The chemical problem at this site was how to grip a mostly helical surface where threonines and charged side chains sit among only a few hydrophobic groups. The target was a BlaI/MecI/CopY family transcriptional regulator from Gemmataceae, and the binder was an antibody Fv. All structures and outcomes here were computed rather than measured, so real binding may differ.

Target: MADNRPDLSDTERDVLKALWEHGPCPVRKLLEVFQDQGRLWAYTTLQTLLTRLTGKGYARSEKSGTALNYEATLSKEEFLQDRLTALADDVCDGTSSPLMLALVEGGKLSAQEIEQLRAMLDHLEEEGKKPQKGDR

Starting Fv: VH: EVQLQESGPGLVKPSQSLSLTCTVTGYSITSPAFWNWLRQLPGNKLEWMGYINYKGQTFYNPSLKRRISITRDTSKNQFFLQLNSVTTEDTATYYCARTLSYDTFAFGYWGQGTSVTVSS VL: DIQMTQTTSSLSASLGDRVTISCRASQDIDKYLNWYQQKPDGTVKLLIYYTSKLQSGVPSRFSGSGSGTDYSLTISNLDQDDIATYFCQQDFGLPFTFGGGTKLEIK

In silico complex, binder last:
């Protein structure tokens, strides 16, 4: 399948984040979440945002009993991988190193995050020493 | 090229029903998009009336909910407006329109509009 | 329902001018704001969607901006073809609603 999903608006991203935290759940539950944040949306406003997310492939709905429940189609990790791949294809000719260098040079990483990245890179190096099964 | 064309009677008597057809060419109405009816009342008042989407689901403006019906015929690539119990306040130019896509709800494609007068 | 207000109902300007048309929403619509052009013959065309995204085939002298409740359409280098009525419309929530329009005349 195509992994190159459309971009999200800021509001659509906020709704997606709520689905990661509270889904699967009905629209009314999500409405309460946003009301607690001071966003006084009509039910039909949130329903419209969920329709957009569904059309973009970031949400799906499923009937559970009498209620229609929404959930994210991707985990947060899958979403990040999807968005970074799309960005690399668009401005980096499909390579990831310019994106990683931009993050490192931006100074936005904590010492803990740097250590996590080091561990992940070490793991990828060990995977590369094993017989490969499908190269990227 | 996507084209939409409204058709129907230009004159309707009060208390009768208004029926309009939107004929779509260059795009299947079962392909992902939302199919809308709008009207322009006197004084430049544009009002969204409702839609039928590519899955056949409908949503109507609450101001019209008890009087409006939107249906489609996929074999003719047409969708329809029925507005019941009309009064002179329903005199308007009626438009059909398609959204840019199934997830972008701006009206990217419009019919030319058809004038409907409600009069005895 | 979210009400959309265009306080300027008509506007007169000269060829080559820059004009700005304002639109205000009754609540924050988070940039879900579209602009349409209606020519005198009644035909309607999408110009701008999501506040600032230019529809295919629309000249770059049209631009949009805004956030929250306040939005504007700017037309640079006015051309005779720009004689029209301009409408804003929100698609943040159903029912979708339009402003009252701003009629642009060129002297």
């Amino acid at each position: 399948m195509a992994d190159n999903r459309p971009d999200l608006s800021d509001t659509e991203r906020d709704v997606l984040k709520a689905l990661w935290e509270h889904g699967p759940c009905p629209v009314r539950k999500l409405l309460e979440v946003f009301q607690d944040q001071g966003r006084l949306w009509a039910y039909t406003t949130l329903q419209t945002l969920l329709t957009r997310l569904t059309g973009k492939g970031y949400a799906r709905s499923e009937k559970s009993g009498t209620a229609l429940n929404y959930e994210a189609t991707l985990s947060k990790e899958e979403f990040l991988q999807d968005r970074l791949t799309a960005l690399a294809d668009d401005v980096c000719d499909g390579t990831s190193s310019p994106l990683m260098l931009a993050l490192v040079e931006g100074g936005k990483l904590s010492a803990q995050e740097i250590e996590q990245l080091r561990a992940m890179l070490d793991h990828l190096e060990e995977e590369g020493k094993k017989p490969q099964k499908g190269d990227r | 090229e996507v084209q939409l064309q409204e058709s129907g009677p230009g004159l309707v008597k009060p208390s009768q029903s208004l029926s309009l057809t939107c004929t779509v060419t260059g795009y299947s109405i079962t392909s992902p998009a939302f199919w809308n009816w709008l009207r322009q009342l006197p004084g430049n008042k544009l009002e969204w009336m409702g839609y039928i989407n590519y899955k056949g689901q409908t949503f109507y403006n609450p101001s019209l909910k008890r009087r409006i019906s939107i249906t489609r015929d996929t074999s003719k690539n047409q969708f329809f407006l029925q507005l019941n119990s009309v009064t002179t306040e329903d005199t308007a130019t009626y438009y059909c329109a398609r959204t840019l896509s199934y997830d972008t709800f701006a009206f990217g494609y419009w019919g030319q509009g058809t004038s409907v007068t409600v009069s005895s | 329902d979210i009400q959309m207000t265009q306080t300027t109902s008509s506007l007169s300007a000269s060829l080559g001018d820059r004009v700005t048309i304002s639109c205000r929403a009754s609540q924050d619509i988070d940039k879900y704001l579209n602009w349409y052009q209606q020519k005198p013959d009644g035909t309607v065309k999408l110009l701008i969607y999501y506040t600032s995204k230019l529809q295919s085939g629309v000249p770059s002298r049209f631009s949009g901006s805004g956030s929250g409740t306040d939005y504007s359409l700017t037309i640079s280098n006015l051309d005779q073809d720009d004689i029209a009525t301009y409408f804003c419309q929100q698609d943040f929530g159903l029912p979708f609603t339009f402003g009252g329009g701003t009629k642009l005349e060129i002297k």

Numbering is sequential along each chain. Binder residues are marked heavy or light, and unmarked ones belong to the target. Each candidate was built on and compared with the incumbent, the best design up to then.

The first candidate carried heavy F105P, replacing a CDR-H3 ring that lay against T48, T51 and R52. With proline there, predicted affinity fell sharply. No reliable pose emerged, plausibly because proline both removed the ring and constrained the loop.

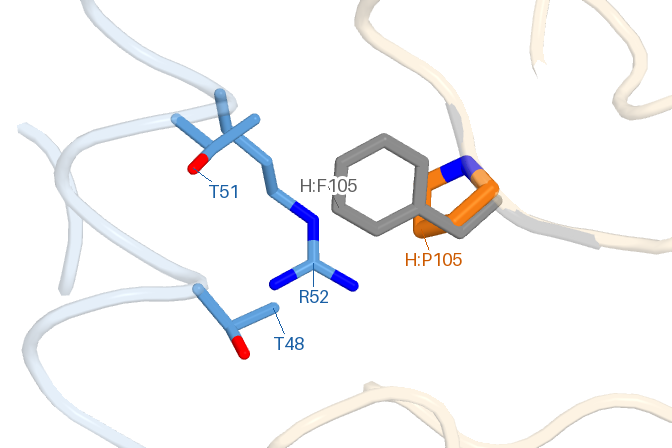
Heavy F105P overlaid on the incumbent's pose near T48, T51 and R52, with the old side chain gray, the new one orange and target residues blue. Each close-up shows one of several predicted models, with close polar atoms joined by dashes; the discussion ignores those that don't recur across predictions.

The second candidate combined heavy Y102N with light G93A. The tyrosine had rested on G55 and hydrogen-bonded to its backbone, while the CDR-L3 glycine grazed T44, T45 and T48. The modelled hold was tighter, and this became the incumbent. Heavy N102 only brushed T51 and G55, but light A93 settled against T45, heavy F34 met T51, and heavy D103 gained a backbone hydrogen bond to R52. Either substitution could have been responsible.

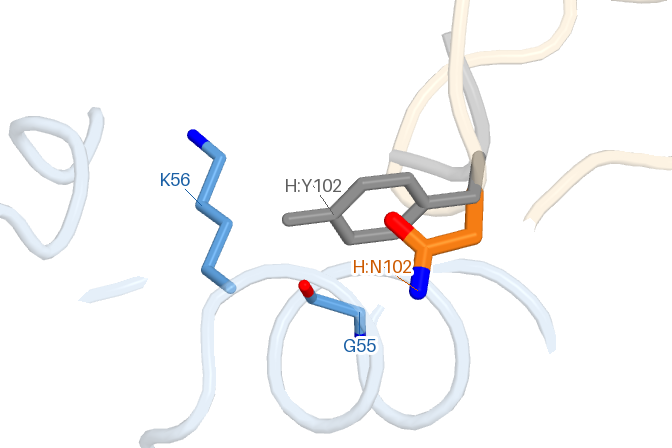
Heavy Y102N beside G55 and K56.

Heavy N102F then put a ring where asparagine had skimmed T51 and G55. This greatly weakened predicted binding. The complex could not be placed with confidence, suggesting that bulk was unwelcome here.

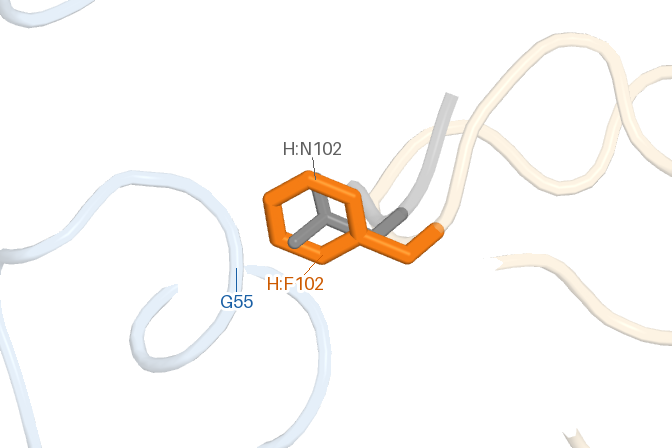
Heavy N102F beside G55.

The fourth candidate paired heavy N102F with heavy T104Y, replacing that same asparagine and a threonine in faint contact with R52. Computed binding was far lower, with no dependable pose. Since heavy N102F had done as much alone, the tyrosine's part was unclear.

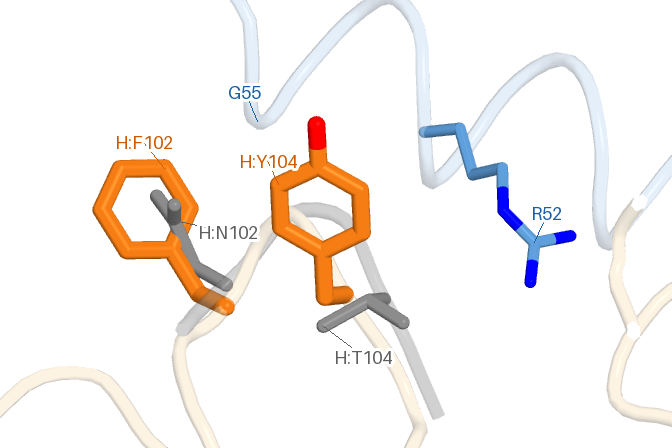
Heavy N102F and heavy T104Y near R52 and G55.

Heavy T104Y came next by itself, altering only the threonine at the edge of R52. Expected affinity dropped steeply, again without a convincing pose. Perhaps the threonine helped shape CDR-H3, or the loop accommodated a ring poorly.

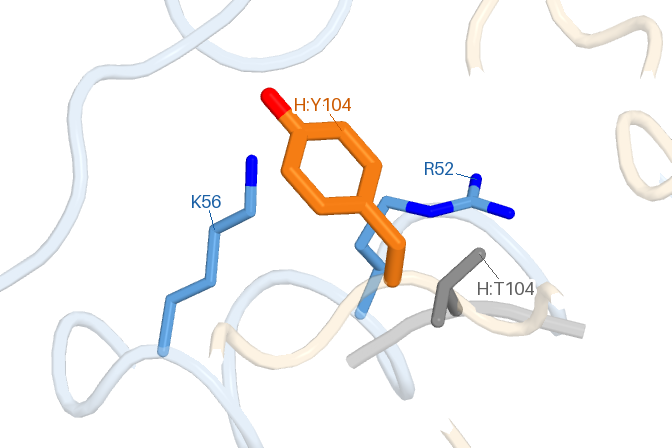
Heavy T104Y near R52 and K56.

The sixth candidate joined heavy F59S to light Y32I. The CDR-H2 phenylalanine had just reached T44 and Q47, while the CDR-L1 tyrosine hydrogen-bonded to S9 and E12 and leaned on L49 and R52. The predicted grip was far looser, and the pose uncertain. Lost aromatic surface was a likely cause, though the two effects could not be separated.

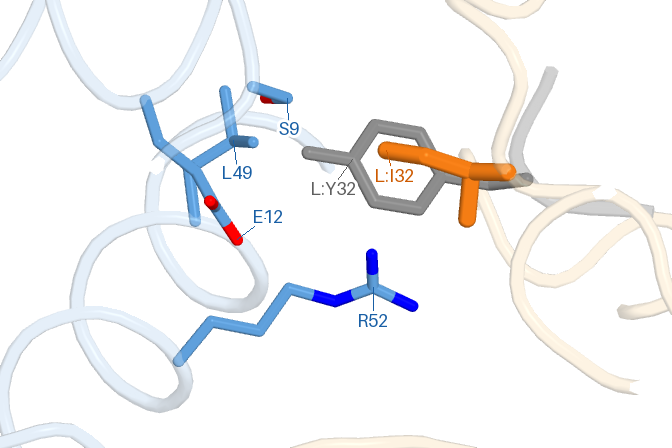
Light Y32I among S9, E12, L49 and R52.

Light Y32F and light A93G followed, removing the hydroxyl that bonded to S9 and E12 and the methyl that touched T45. Together they strengthened modelled binding, and both were kept. Light F32 lay against S9, E12 and R52, light G93 made only glancing contacts, and light D30 gained packing and a hydrogen bond to the backbone of T11, despite nearing the like-charged D10. The hydroxyl's bonds may not have repaid the cost of shedding water, but neither substitution was tested alone.

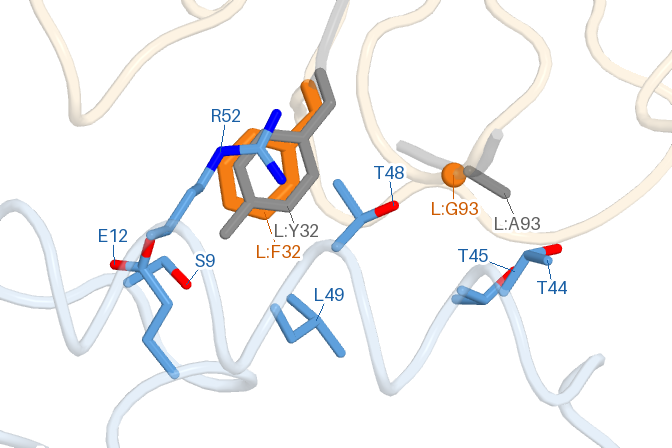
Light Y32F and light A93G with S9, E12, T44, T45, T48, L49 and R52.

Heavy N102S shortened the asparagine that brushed T51 and G55. Predicted binding was higher, giving a new incumbent. Serine touched the same residues just as faintly, so the contacts did not explain the gain. A smaller side chain may simply have suited the loop.

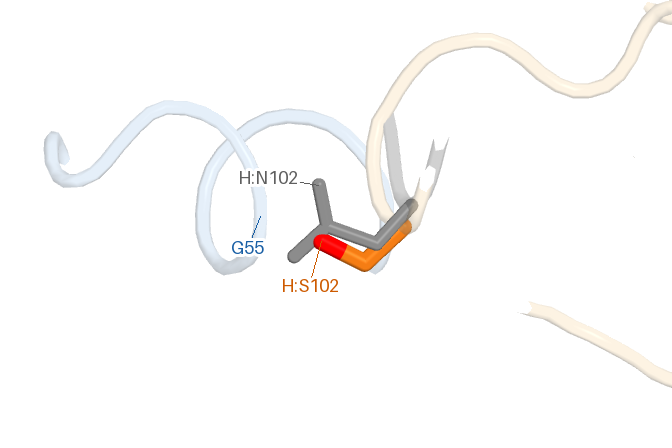
Heavy N102S beside G55.

The ninth candidate carried light F32L and light F92A. The first ring had covered S9, E12 and R52, and the second T11, W41, T45 and L49. Without them, computed affinity fell a long way and no trustworthy pose remained. The smaller side chains probably left too much surface uncovered, including hydrophobic W41 and L49.

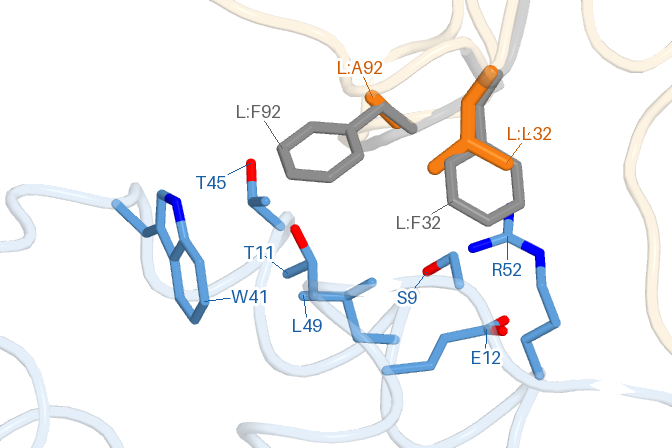
Light F92A and light F32L overlaid on the incumbent's pose near S9, T11, E12, W41, T45, L49 and R52.

Heavy T104Y was then combined with light F32Y. The threonine now had no consistent target contact, while the phenylalanine met S9, E12 and R52. The modelled hold was much looser. Light Y32 regained its hydrogen bonds to S9 and E12, and light D91 formed a salt bridge with R52, but heavy Y104 found no steady partner. The contacts left the loss unexplained, although it echoed the earlier heavy T104Y result.

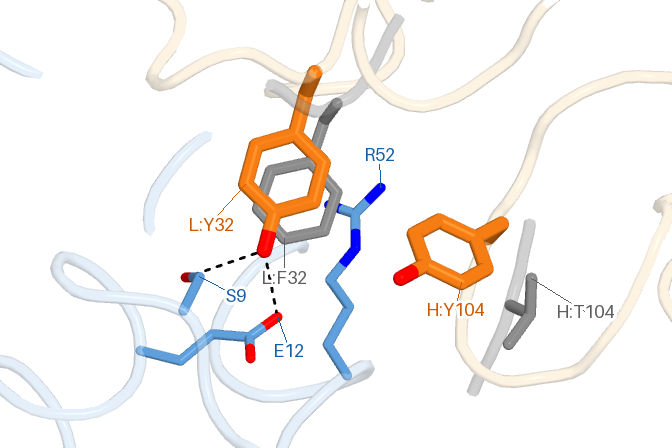
Light F32Y and heavy T104Y with S9, E12 and R52.

Heavy S102F and light G93Q enlarged two residues with marginal contacts, the serine at T51 and G55 and the glycine at T45 and T48. The pair severely weakened predicted binding. Heavy F102 rested on G55, and light Q93 met A42 and hydrogen-bonded to T45, but light F32 lost its packing against S9, as did light F92 against T11. The added bulk may have shifted the light chain's footing.

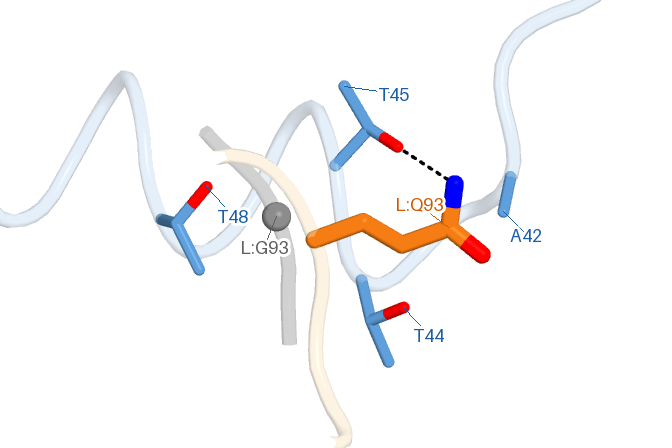
Light G93Q near A42, T44, T45 and T48.

The twelfth candidate held heavy F34Y and light L94Y. The CDR-H1 phenylalanine had pressed on T51, and the leucine's backbone hydrogen-bonded to T44 and T48. Expected binding was far lower. Light Y94 kept those bonds and added packing against T44, whereas heavy Y34 scarcely reached T51 and heavy F105 no longer lay against R52. Poorer heavy-chain packing, from either substitution, was a possible cause.

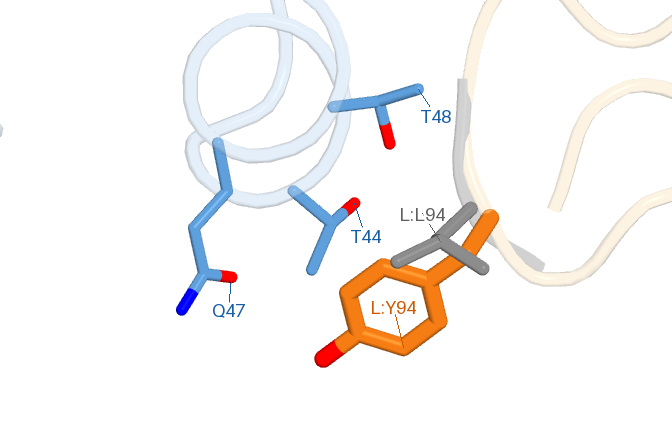
Light L94Y near T44, Q47 and T48.

Heavy F105L with light F32Y altered the ring on T48, T51 and R52 and the ring on S9, E12 and R52. Predicted affinity fell. Heavy L105 retained only R52, and although light Y32 bonded to S9 and E12, light D30 lost its bonds to S9 and the T11 backbone. Either loss could have mattered.

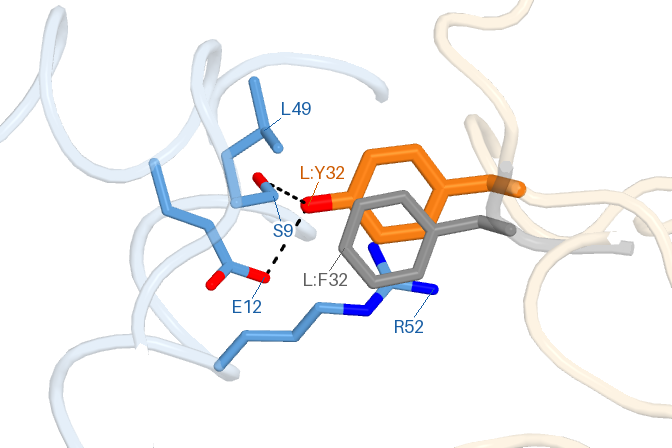
Light F32Y among S9, E12, L49 and R52.

Heavy D103M and light F32V replaced an aspartate lying against G55 and K56 and the ring covering S9, E12 and R52. The computed grip was far looser, with no credible pose. Removing a negative charge near K56 may have hurt, as may valine's short reach.

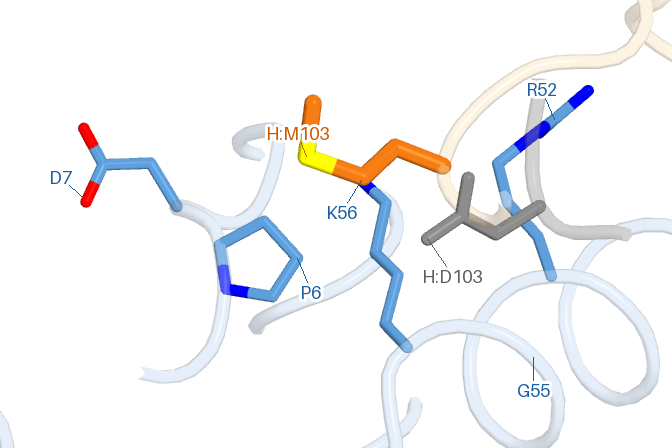
Heavy D103M with P6, D7, R52, G55 and K56.

The fifteenth candidate combined heavy S102L and light D30S. The serine had grazed T51 and G55, while the aspartate hydrogen-bonded to S9 and T11, close to D10. The substitutions greatly weakened modelled binding. Heavy L102 leaned on G55, light S30 kept only a bond to T11, and heavy F59, light F32 and light F92 each lost a contact. Any relief of charge repulsion was apparently outweighed.

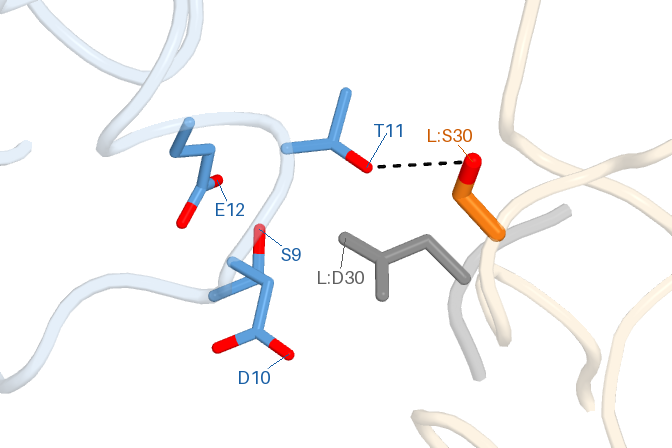
Light D30S beside S9, D10, T11 and E12.

Heavy S102F alone replaced the serine that skirted T51 and G55. Predicted binding was lower, even though the ring settled on G55 and light D91 formed its salt bridge with R52. This again suggested a preference for a small polar residue.

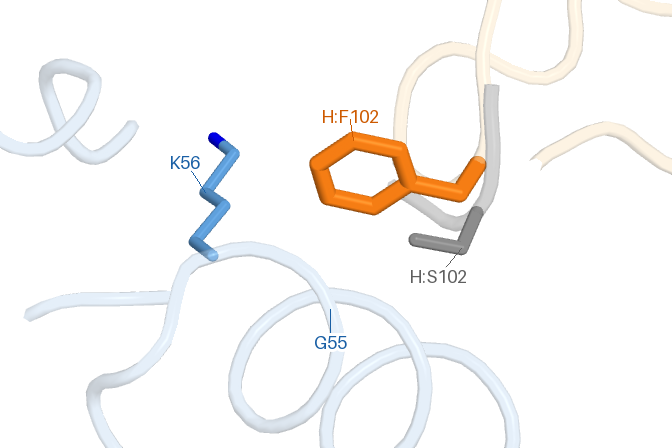
Heavy S102F beside G55 and K56.

The best design overall was the eighth candidate, which differed from the start by heavy Y102S and light Y32F. Its predicted binding was far better than the starting Fv's, and its interface was modelled with moderate confidence.

Final Fv: VH: EVQLQESGPGLVKPSQSLSLTCTVTGYSITSPAFWNWLRQLPGNKLEWMGYINYKGQTFYNPSLKRRISITRDTSKNQFFLQLNSVTTEDTATYYCARTLSSDTFAFGYWGQGTSVTVSS VL: DIQMTQTTSSLSASLGDRVTISCRASQDIDKFLNWYQQKPDGTVKLLIYYTSKLQSGVPSRFSGSGSGTDYSLTISNLDQDDIATYFCQQDFGLPFTFGGGTKLEIK

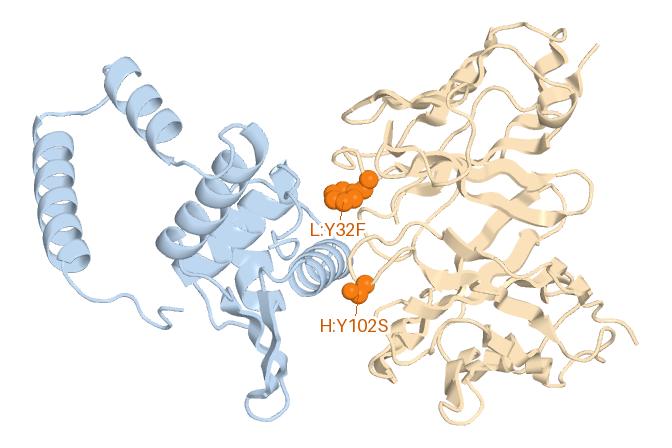
The final complex, with the target pale blue, the binder pale orange and side chains that differ from the start as orange spheres.

For this target, the predictions favored an interface carried by aromatic rings: heavy F105 across T48, T51 and R52, light F92 over T11, W41, T45 and L49, and light F32 against S9, E12 and R52, supported by heavy F34 on T51 and heavy F59 on T44. Around them sat aspartates at light 30 and heavy 103, plus backbone hydrogen bonds from light D91 and light L94. Most of these positions were varied only in pairs, so their individual worth remained uncertain.

The clearest preferences were a small polar side chain at heavy 102, threonine over tyrosine at heavy 104, and phenylalanine over proline at heavy 105. More tentatively, the predictions argued against shrinking the interface rings or enlarging light 93 and 94. They also gave little reason to chase extra polar contacts, since the salt bridge from light D91 to R52 kept appearing in candidates predicted to bind less well.